# Refining a minibinder against a MarR-type protein

The target is an HTH marR-type domain-containing protein from Alphaproteobacteria: MDSLRRIVQALRRAATQYEGFTSAQIFVLRTLETSEGASINDLAALTHTHQSTASEMVARLEANGLIERRTAKDDRRRVELYLSASGRNVVRDQGRTPQEEIVDAIATLTSENRTALAQGLKALTEAAGLSETVPQLFFEGSDQ

The starting design is a 69-residue minibinder with three helices: SEEEIEEVLELAQIAIAAAKAIGDKDSIELLEIALSFLEKAAKKYPDEGEDEFSFYISQARTLLERLKQ

Computed backbone of the complex, before any changes:
């Protein structure tokens, strides 16, 4: 219980550090930081989203002045995406998110412990009835 | 409420992040949990969490499709 509470609290703290930008927006900016010159299709693949979702997010970030579109020199139909100066500042000022830290920590688990975590989460979801109802707070169900 | 929306988004992000770290078919259940949370919350709060719900729903669905091939 104490470990789970600490994880949830870390994620809540991360949500308050972005100056009016959503965590999805920050995630896309961070992805682009390591893949500048990417097309919208490239960004969709890198963020694991459909192209329409990535395109909509790019439009929002561009409207906020955080990314720029450029026409590729070798193919005028291909748009390349870059961080603006403001976008670079947002990414630089945020550091690693608690979500990123949790992903890295899970990757360090043994295969046995990852499987146990997945089974525990499945059992909790079934016990709380979350697979068929509107979600409640993860740790406030009667089975906790 | 805004607290409920934030909690659903946080829990879904944890589940998606864990599924990406596991990286194989063992993560299918985590992604289905995340998708269930997100879809129910988006239906309950259709005017709130606009780009967050749609972004993470798309992410969970895309990852599931790749794993279930």
């Amino acid at each position: 219980m104490d470990s789970l509470r600490r994880i949830v609290q870390a994620l809540r703290r991360a949500a308050t550090q972005y100056e009016g930008f959503t965590s999805a927006q920050i995630f896309v900016l961070r992805t682009l930081e390591t893949s500048e010159g990417a097309s919208i299709n490239d960004l969709a693949a890198l963020t694991h989203t459909h192209q329409s979702t990535a395109s909509e997010m790019v439009a929002r970030l561009e409207a906020n002045g955080l990314i720029e579109r450029r026409t590729a020199k070798d193919d005028r139909r291909r748009v390349e995406l870059y961080l603006s100066a403001s976008g670079r500042n947002v990414v630089r000022d945020q550091g690693r998110t608690p979500q990123e830290e949790i992903v890295d920590a899970i990757a360090t688990l043994t295969s046995e412990n990852r499987t146990a975590l997945a089974q525990g989460l499945k059992a909790l979801t079934e016990a709380a009835g979350l697979s068929e109802t509107v979600p409640q707070l993860f740790f406030e169900g009667s089975d906790q | 409420s805004e607290e409920e929306i934030e909690e659903v988004l946080e829990l879904a992000q944890i589940a998606i992040a864990a599924a990406k770290a596991i990286g194989d078919k063992d993560s299918i259940e985590l992604l289905e949990i995340a998708l269930s949370f997100l879809e129910k919350a988006a239906k309950k709060y259709p005017d709130e969490g606009e780009d967050e719900f749609s972004f993470y729903i798309s992410q969970a669905r895309t990852l599931l499709e790749r794993l279930k091939q």

The binder's third helix lies across a hydrophobic patch formed by target Ala24, Phe27, Val28 and Met57, and continues along target Thr47 to His50. Its first helix meets target Leu11, Arg12, Gln99 and Ile106, while its second reaches target Lys122 and Thr125.

All structures and outcomes here are computed predictions, with no experimental confirmation. Each design is made from, and compared with, the best so far, called the incumbent. Substitutions are always in the binder.

## 1. Tyr56 to Glu, Ser58 to Gly

With Tyr56 to Glu and Ser58 to Gly, the binder is predicted to underperform the starting design. Tyr56 hydrogen-bonds to target Ser23, and Ser58 to target Thr53 and the His50 backbone. The variant cannot be placed reliably; losing either side chain could matter, as could glycine's tendency to loosen a helix.

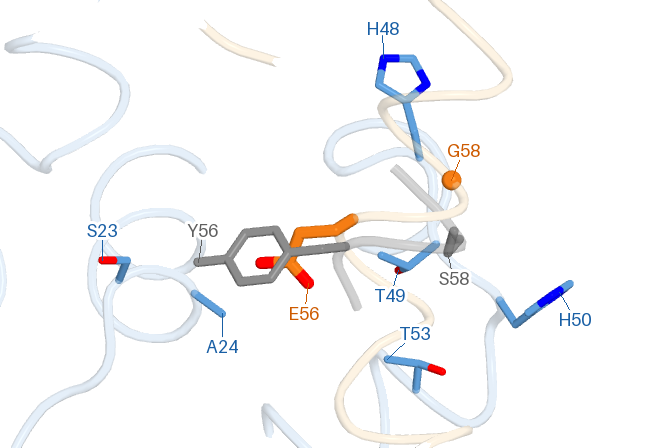
Tyr56 to Glu and Ser58 to Gly, old side chains gray and new orange, with target Ser23, Ala24, His50 and Thr53 in blue. Each close-up shows one of several predicted models, with close polar atoms joined by dashes; the text counts only contacts that most of the models share.

## 2. Asp51 to Tyr, Gln59 to Ser

Asp51 to Tyr with Gln59 to Ser gives looser predicted binding. Asp51 hydrogen-bonds to target Gln25 and lies against target Arg60, while Gln59 bonds to the target Thr47 backbone. No dependable structure emerges, but tyrosine removes a charge that complements arginine, and serine may be too short to reach the backbone.

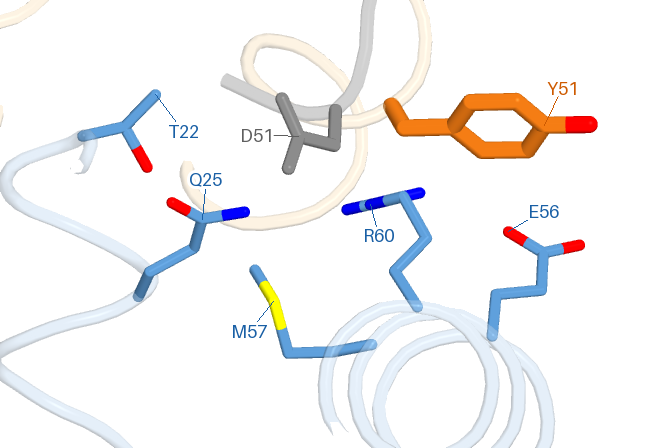
Asp51 to Tyr beside target Gln25, Met57 and Arg60.

## 3. Glu3 to Arg, Thr62 to Val

The variant with Glu3 to Arg and Thr62 to Val is predicted to associate more readily, and becomes the incumbent. Position 3 has no lasting target contact in either form. Thr62 rests on target His48, whereas Val62 also covers target Thr49 and His50. Exchanging a hydroxyl for a methyl plausibly improves packing, although this design does not separate the substitutions.

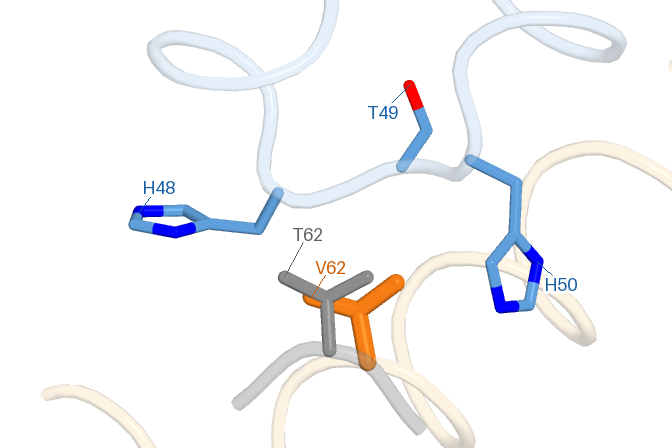
Thr62 to Val beside target His48, Thr49 and His50.

## 4. Tyr56 to Val, Arg61 to Tyr

After Tyr56 to Val and Arg61 to Tyr, predicted binding deteriorates sharply. Tyr56 sits against target Ala24 and hydrogen-bonds to its backbone, and Arg61 leans on target His50. The new arrangement is uncertain. Valine lacks tyrosine's reach and hydroxyl, but either substitution could be responsible.

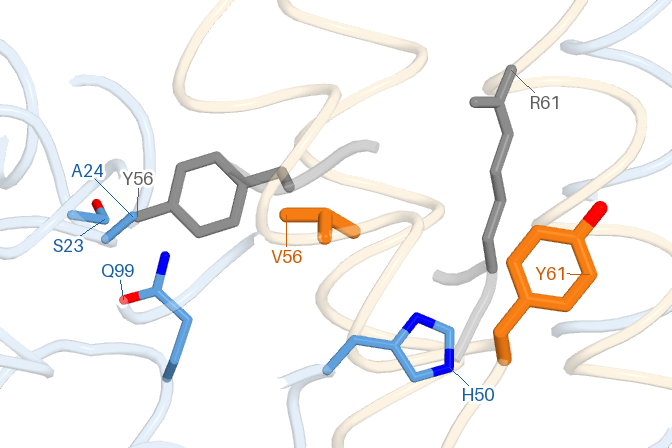
Tyr56 to Val and Arg61 to Tyr near target Ala24 and His50.

## 5. Ala17 to Leu

Against the target, the Ala17 to Leu form is predicted to perform worse than the incumbent. Ala17, in the first helix, fits against target Ile102; leucine meets target Val103 instead. Even in hydrophobic surroundings, a larger side chain may simply lack room.

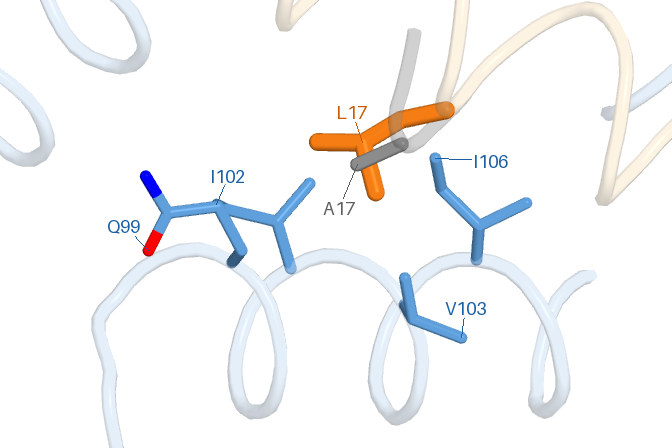
Ala17 to Leu near target Ile102 and Val103.

## 6. Leu11 to Ala

With Leu11 to Ala, the binder is predicted to perform like the incumbent. Binder Leu11 has no persistent target contact. Alanine touches target Phe138, and binder Glu7 picks up target Phe139, without evident benefit. As with any tie, the incumbent stays.

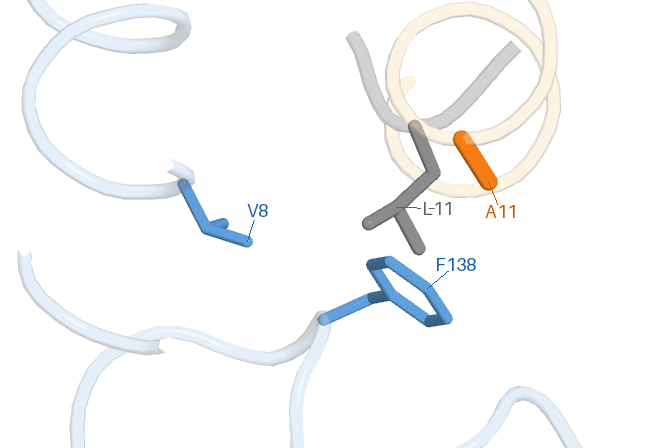
Leu11 to Ala near target Val8 and Phe138.

## 7. Val62 to Gln

Val62 to Gln makes predicted binding far looser. Valine nestles against target His48, Thr49 and His50, while the glutamine variant has no trustworthy placement. This single substitution suggests that the loop suits a compact nonpolar group much better than a flexible amide.

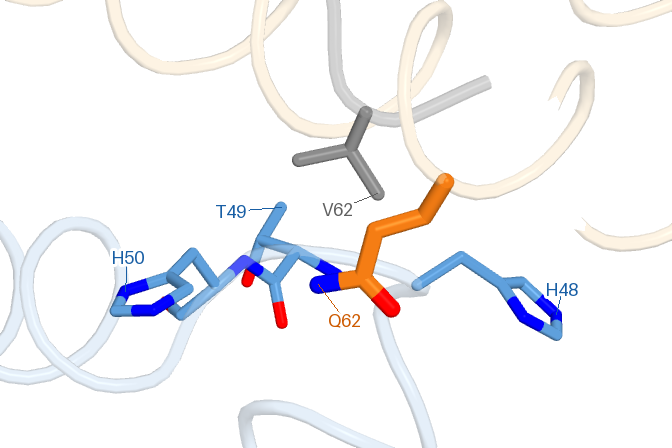
Val62 to Gln beside target His48, Thr49 and His50.

## 8. Gln13 to Val, Val62 to Glu

The variant with Gln13 to Val and Val62 to Glu is expected to associate far less readily. Gln13 only grazes target Ser23, Pro98 and Gln99, whereas Val62 packs into the target's His48 loop. The new contacts are unresolved. Another long polar residue at 62 is a likely cause, though position 13 may contribute.

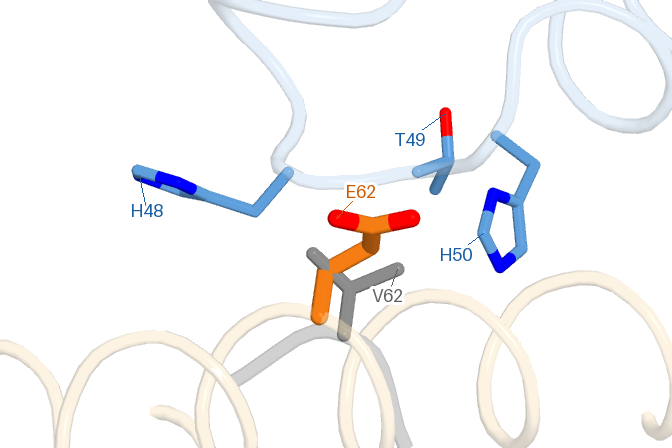
Val62 to Glu beside target His48, Thr49 and His50.

## 9. Arg3 to His

After Arg3 to His, predicted binding remains comparable. Neither residue holds on to the target, although the binder shifts and its Ile22 meets target Ala118. This indifference supports, without proving, the idea that Val62 drives the gain in design 3.

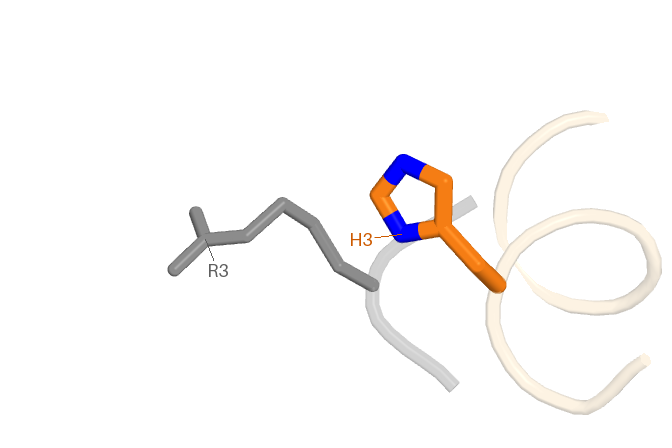
Arg3 to His, with no target residue close enough to draw.

## 10. Gln59 to Tyr

Against the target, the Gln59 to Tyr form is predicted to perform far worse. Gln59 bridges the target Thr47 backbone and target Gln99 through hydrogen bonds. The variant's position is unclear, but a bulky, rigid ring probably cannot reproduce the amide's bonding geometry.

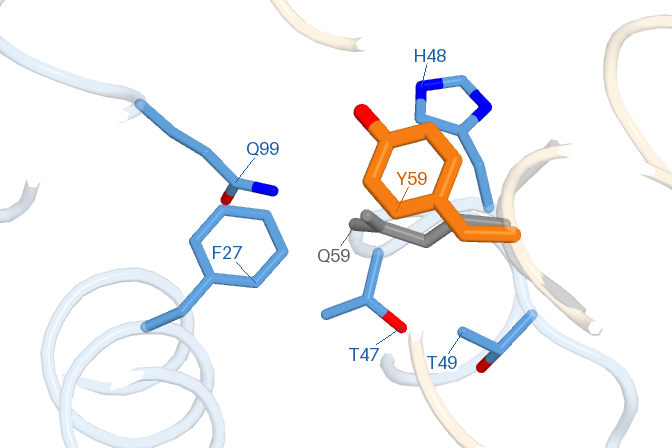
Gln59 to Tyr near target Phe27, Thr47 and Gln99.

## 11. Glu10 to Leu, Glu50 to Asp

With Glu10 to Leu and Glu50 to Asp, the binder is predicted to outperform the incumbent by a wide margin, and both are carried forward. Glu10 and Glu50 form salt bridges with target Arg12 and Arg60, respectively. Leu10 instead lies against target Pro98, Asp50 just brushes target Thr22, and binder Glu52 gains a hydrogen bond to the target Ala24 backbone. The new packing and bond may outweigh the salt bridges, but neither substitution can be credited alone.

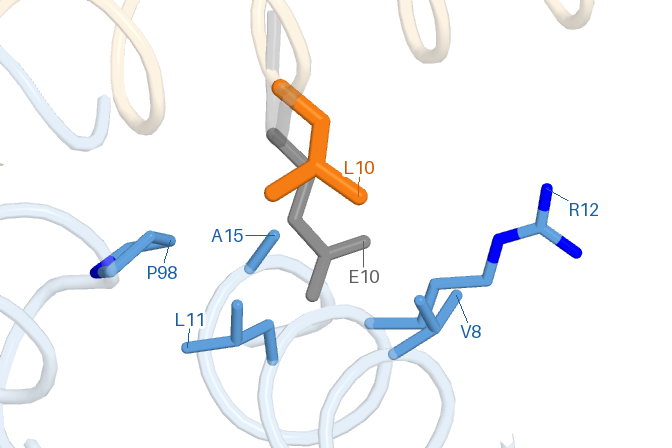
Glu10 to Leu near target Leu11, Arg12 and Pro98.

## 12. Ala17 to Gly

Ala17 to Gly gives tighter predicted binding and a new incumbent. Alanine presses on target Gln99 and Ile102; glycine only skims them, and binder Lys20 gains contact with target Val103. Together with the leucine result, this suggests that less bulk lets the helix settle better, despite glycine's usual cost to helix stability.

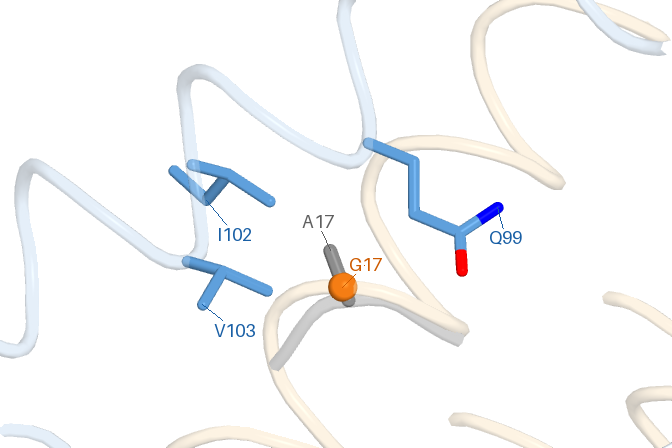
Ala17 to Gly beside target Gln99, Ile102 and Val103.

## 13. Asp51 to Glu

The Asp51 to Glu variant is predicted to associate about as readily as the incumbent. Both acids form a salt bridge with target Arg60. The longer glutamate adds hydrogen bonds to target Thr22 and Gln25, but binder Glu52 loses its hold on target Ala24, so gains and losses may cancel.

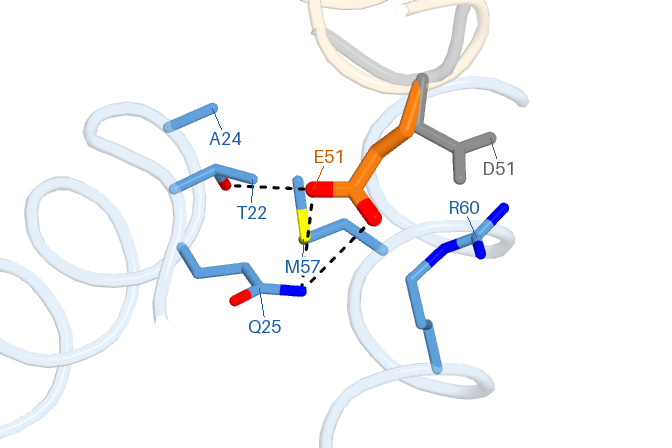
Asp51 to Glu near target Thr22, Gln25 and Arg60.

## 14. Ser36 to Asn, Glu52 to Trp

After Ser36 to Asn and Glu52 to Trp, predicted binding deteriorates greatly. In the second helix, position 36 trades packing on target Gln136 for a glancing touch on target Glu132. Glu52 hydrogen-bonds to the backbone of target Ser23 and Ala24, whereas tryptophan engages only target Thr22. Those lost bonds are a plausible cause, though their share is unknown.

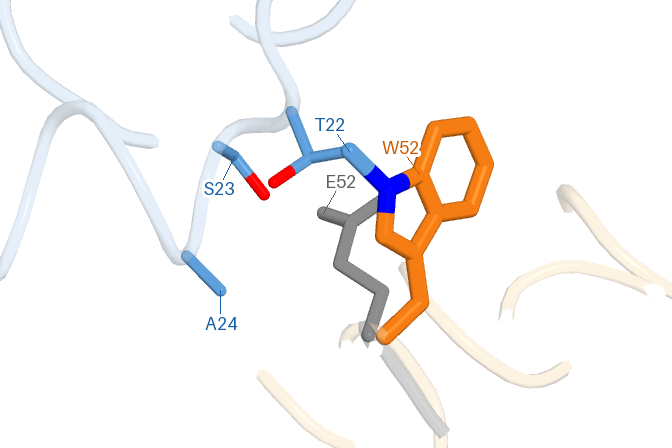
Glu52 to Trp beside target Thr22, Ser23 and Ala24.

## 15. Leu11 to Gln, Glu29 to Pro

Against the target, the form with Leu11 to Gln and Glu29 to Pro is predicted to be on a par with the incumbent. Position 11 makes no stable contact either way. Proline removes a negative charge near target Glu126 and adds packing on target Lys122 and Thr125, but strain in the second helix may offset this.

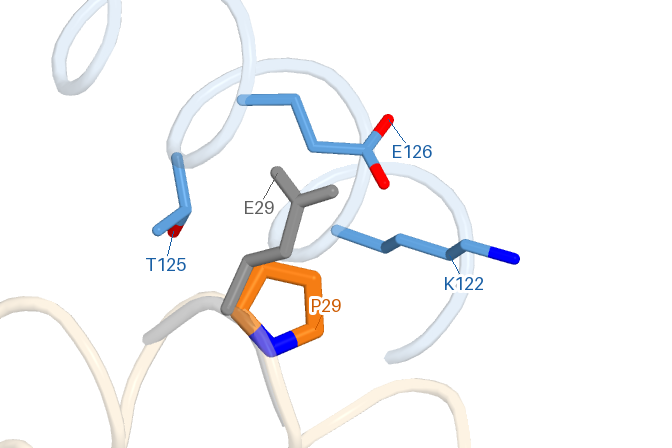
Glu29 to Pro near target Lys122, Thr125 and Glu126.

## 16. Lys20 to Ile

With Lys20 to Ile, the binder is expected to perform like the incumbent. Both side chains lie against target His48 and Val103, but only lysine hydrogen-bonds to target Gln99. Hydrocarbon packing may therefore be enough here.

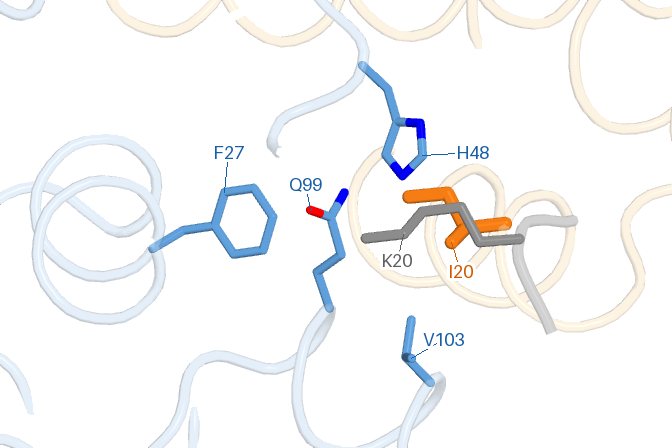
Lys20 to Ile near target His48, Gln99 and Val103.

## 17. Glu52 to Met

Glu52 to Met loosens predicted binding. Methionine still touches target Thr22 but loses the hydrogen bonds to the backbone of target Ser23 and Ala24. These residues begin a helix, where exposed backbone NH groups typically welcome a carboxylate. That would explain why neither methionine nor tryptophan seems an adequate replacement.

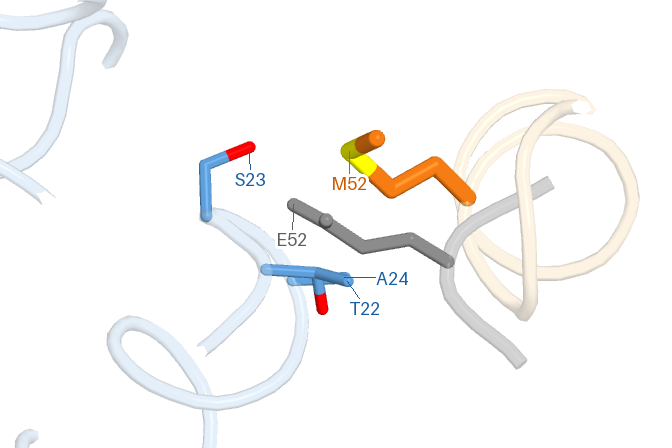
Glu52 to Met beside target Thr22, Ser23 and Ala24.

## 18. Phe55 to Met, Tyr56 to Leu

The variant with Phe55 to Met and Tyr56 to Leu is predicted to associate far less readily. Phe55 fills the patch lined by target Ala24, Phe27, Val28, Thr49 and Met57, and Tyr56 bonds to the target Ala24 backbone. No convincing complex results. Aromatic bulk probably matters, but the two losses cannot be separated.

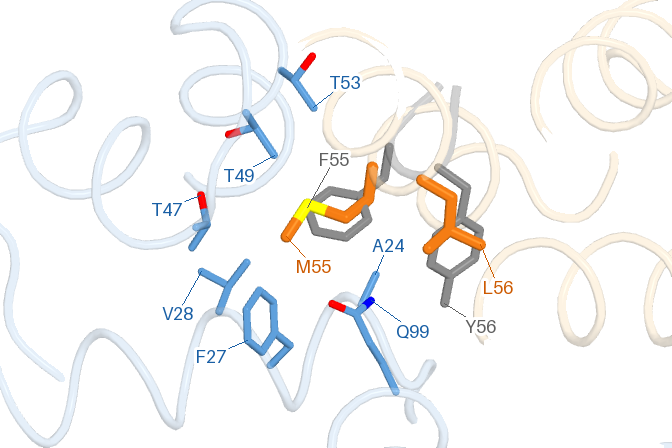
Phe55 to Met and Tyr56 to Leu near target Ala24, Phe27 and Val28.

## 19. Val62 to Ile

After Val62 to Ile, predicted binding remains comparable, so valine stays. Both contact target His48, Thr49 and His50. The loop apparently accepts a slightly larger side chain that is still branched and nonpolar.

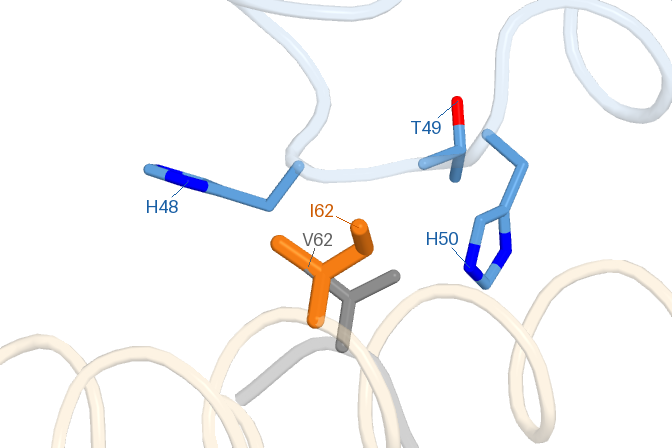
Val62 to Ile beside target His48, Thr49 and His50.

## What this target wants

Design 12 is the best overall, with far better predicted binding than the start. It carries Glu3 to Arg, Glu10 to Leu, Ala17 to Gly, Glu50 to Asp and Thr62 to Val.

Its sequence is: SEREIEEVLLLAQIAIGAAKAIGDKDSIELLEIALSFLEKAAKKYPDEGDDEFSFYISQARVLLERLKQ

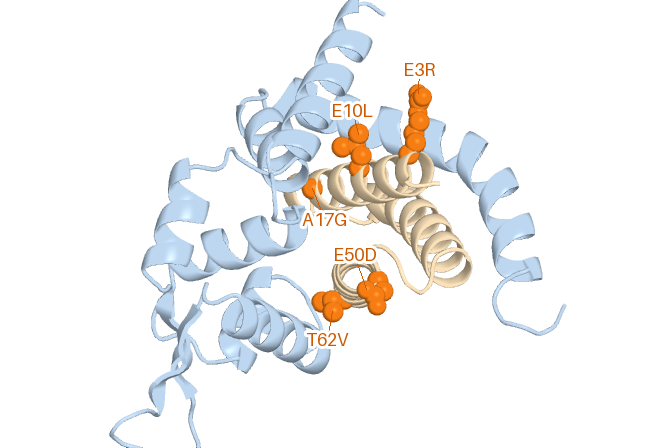
The final complex, with the target pale blue, the binder pale orange and side chains that differ from the start as orange spheres.

The predictions favor an interface anchored on the binder's third helix. Position 62 suits valine or isoleucine against the target's His48 loop, while Glu52 and Gln59 supply hydrogen bonds to target backbone. Either acid serves at 51, opposite target Arg60. Aromatic Phe55 and Tyr56 and the small hydroxyl of Ser58 also look worth keeping, though that evidence comes from paired substitutions.

On the first helix, the predictions favor glycine at 17 and nonpolar leucine at 10, the latter tested only alongside Asp50. Binder positions 3, 11, 20 and 29 appear more tolerant. The changes they disfavor are added bulk at 17, long polar side chains at 62, and replacements that give up the backbone hydrogen bonds made from 52 and 59.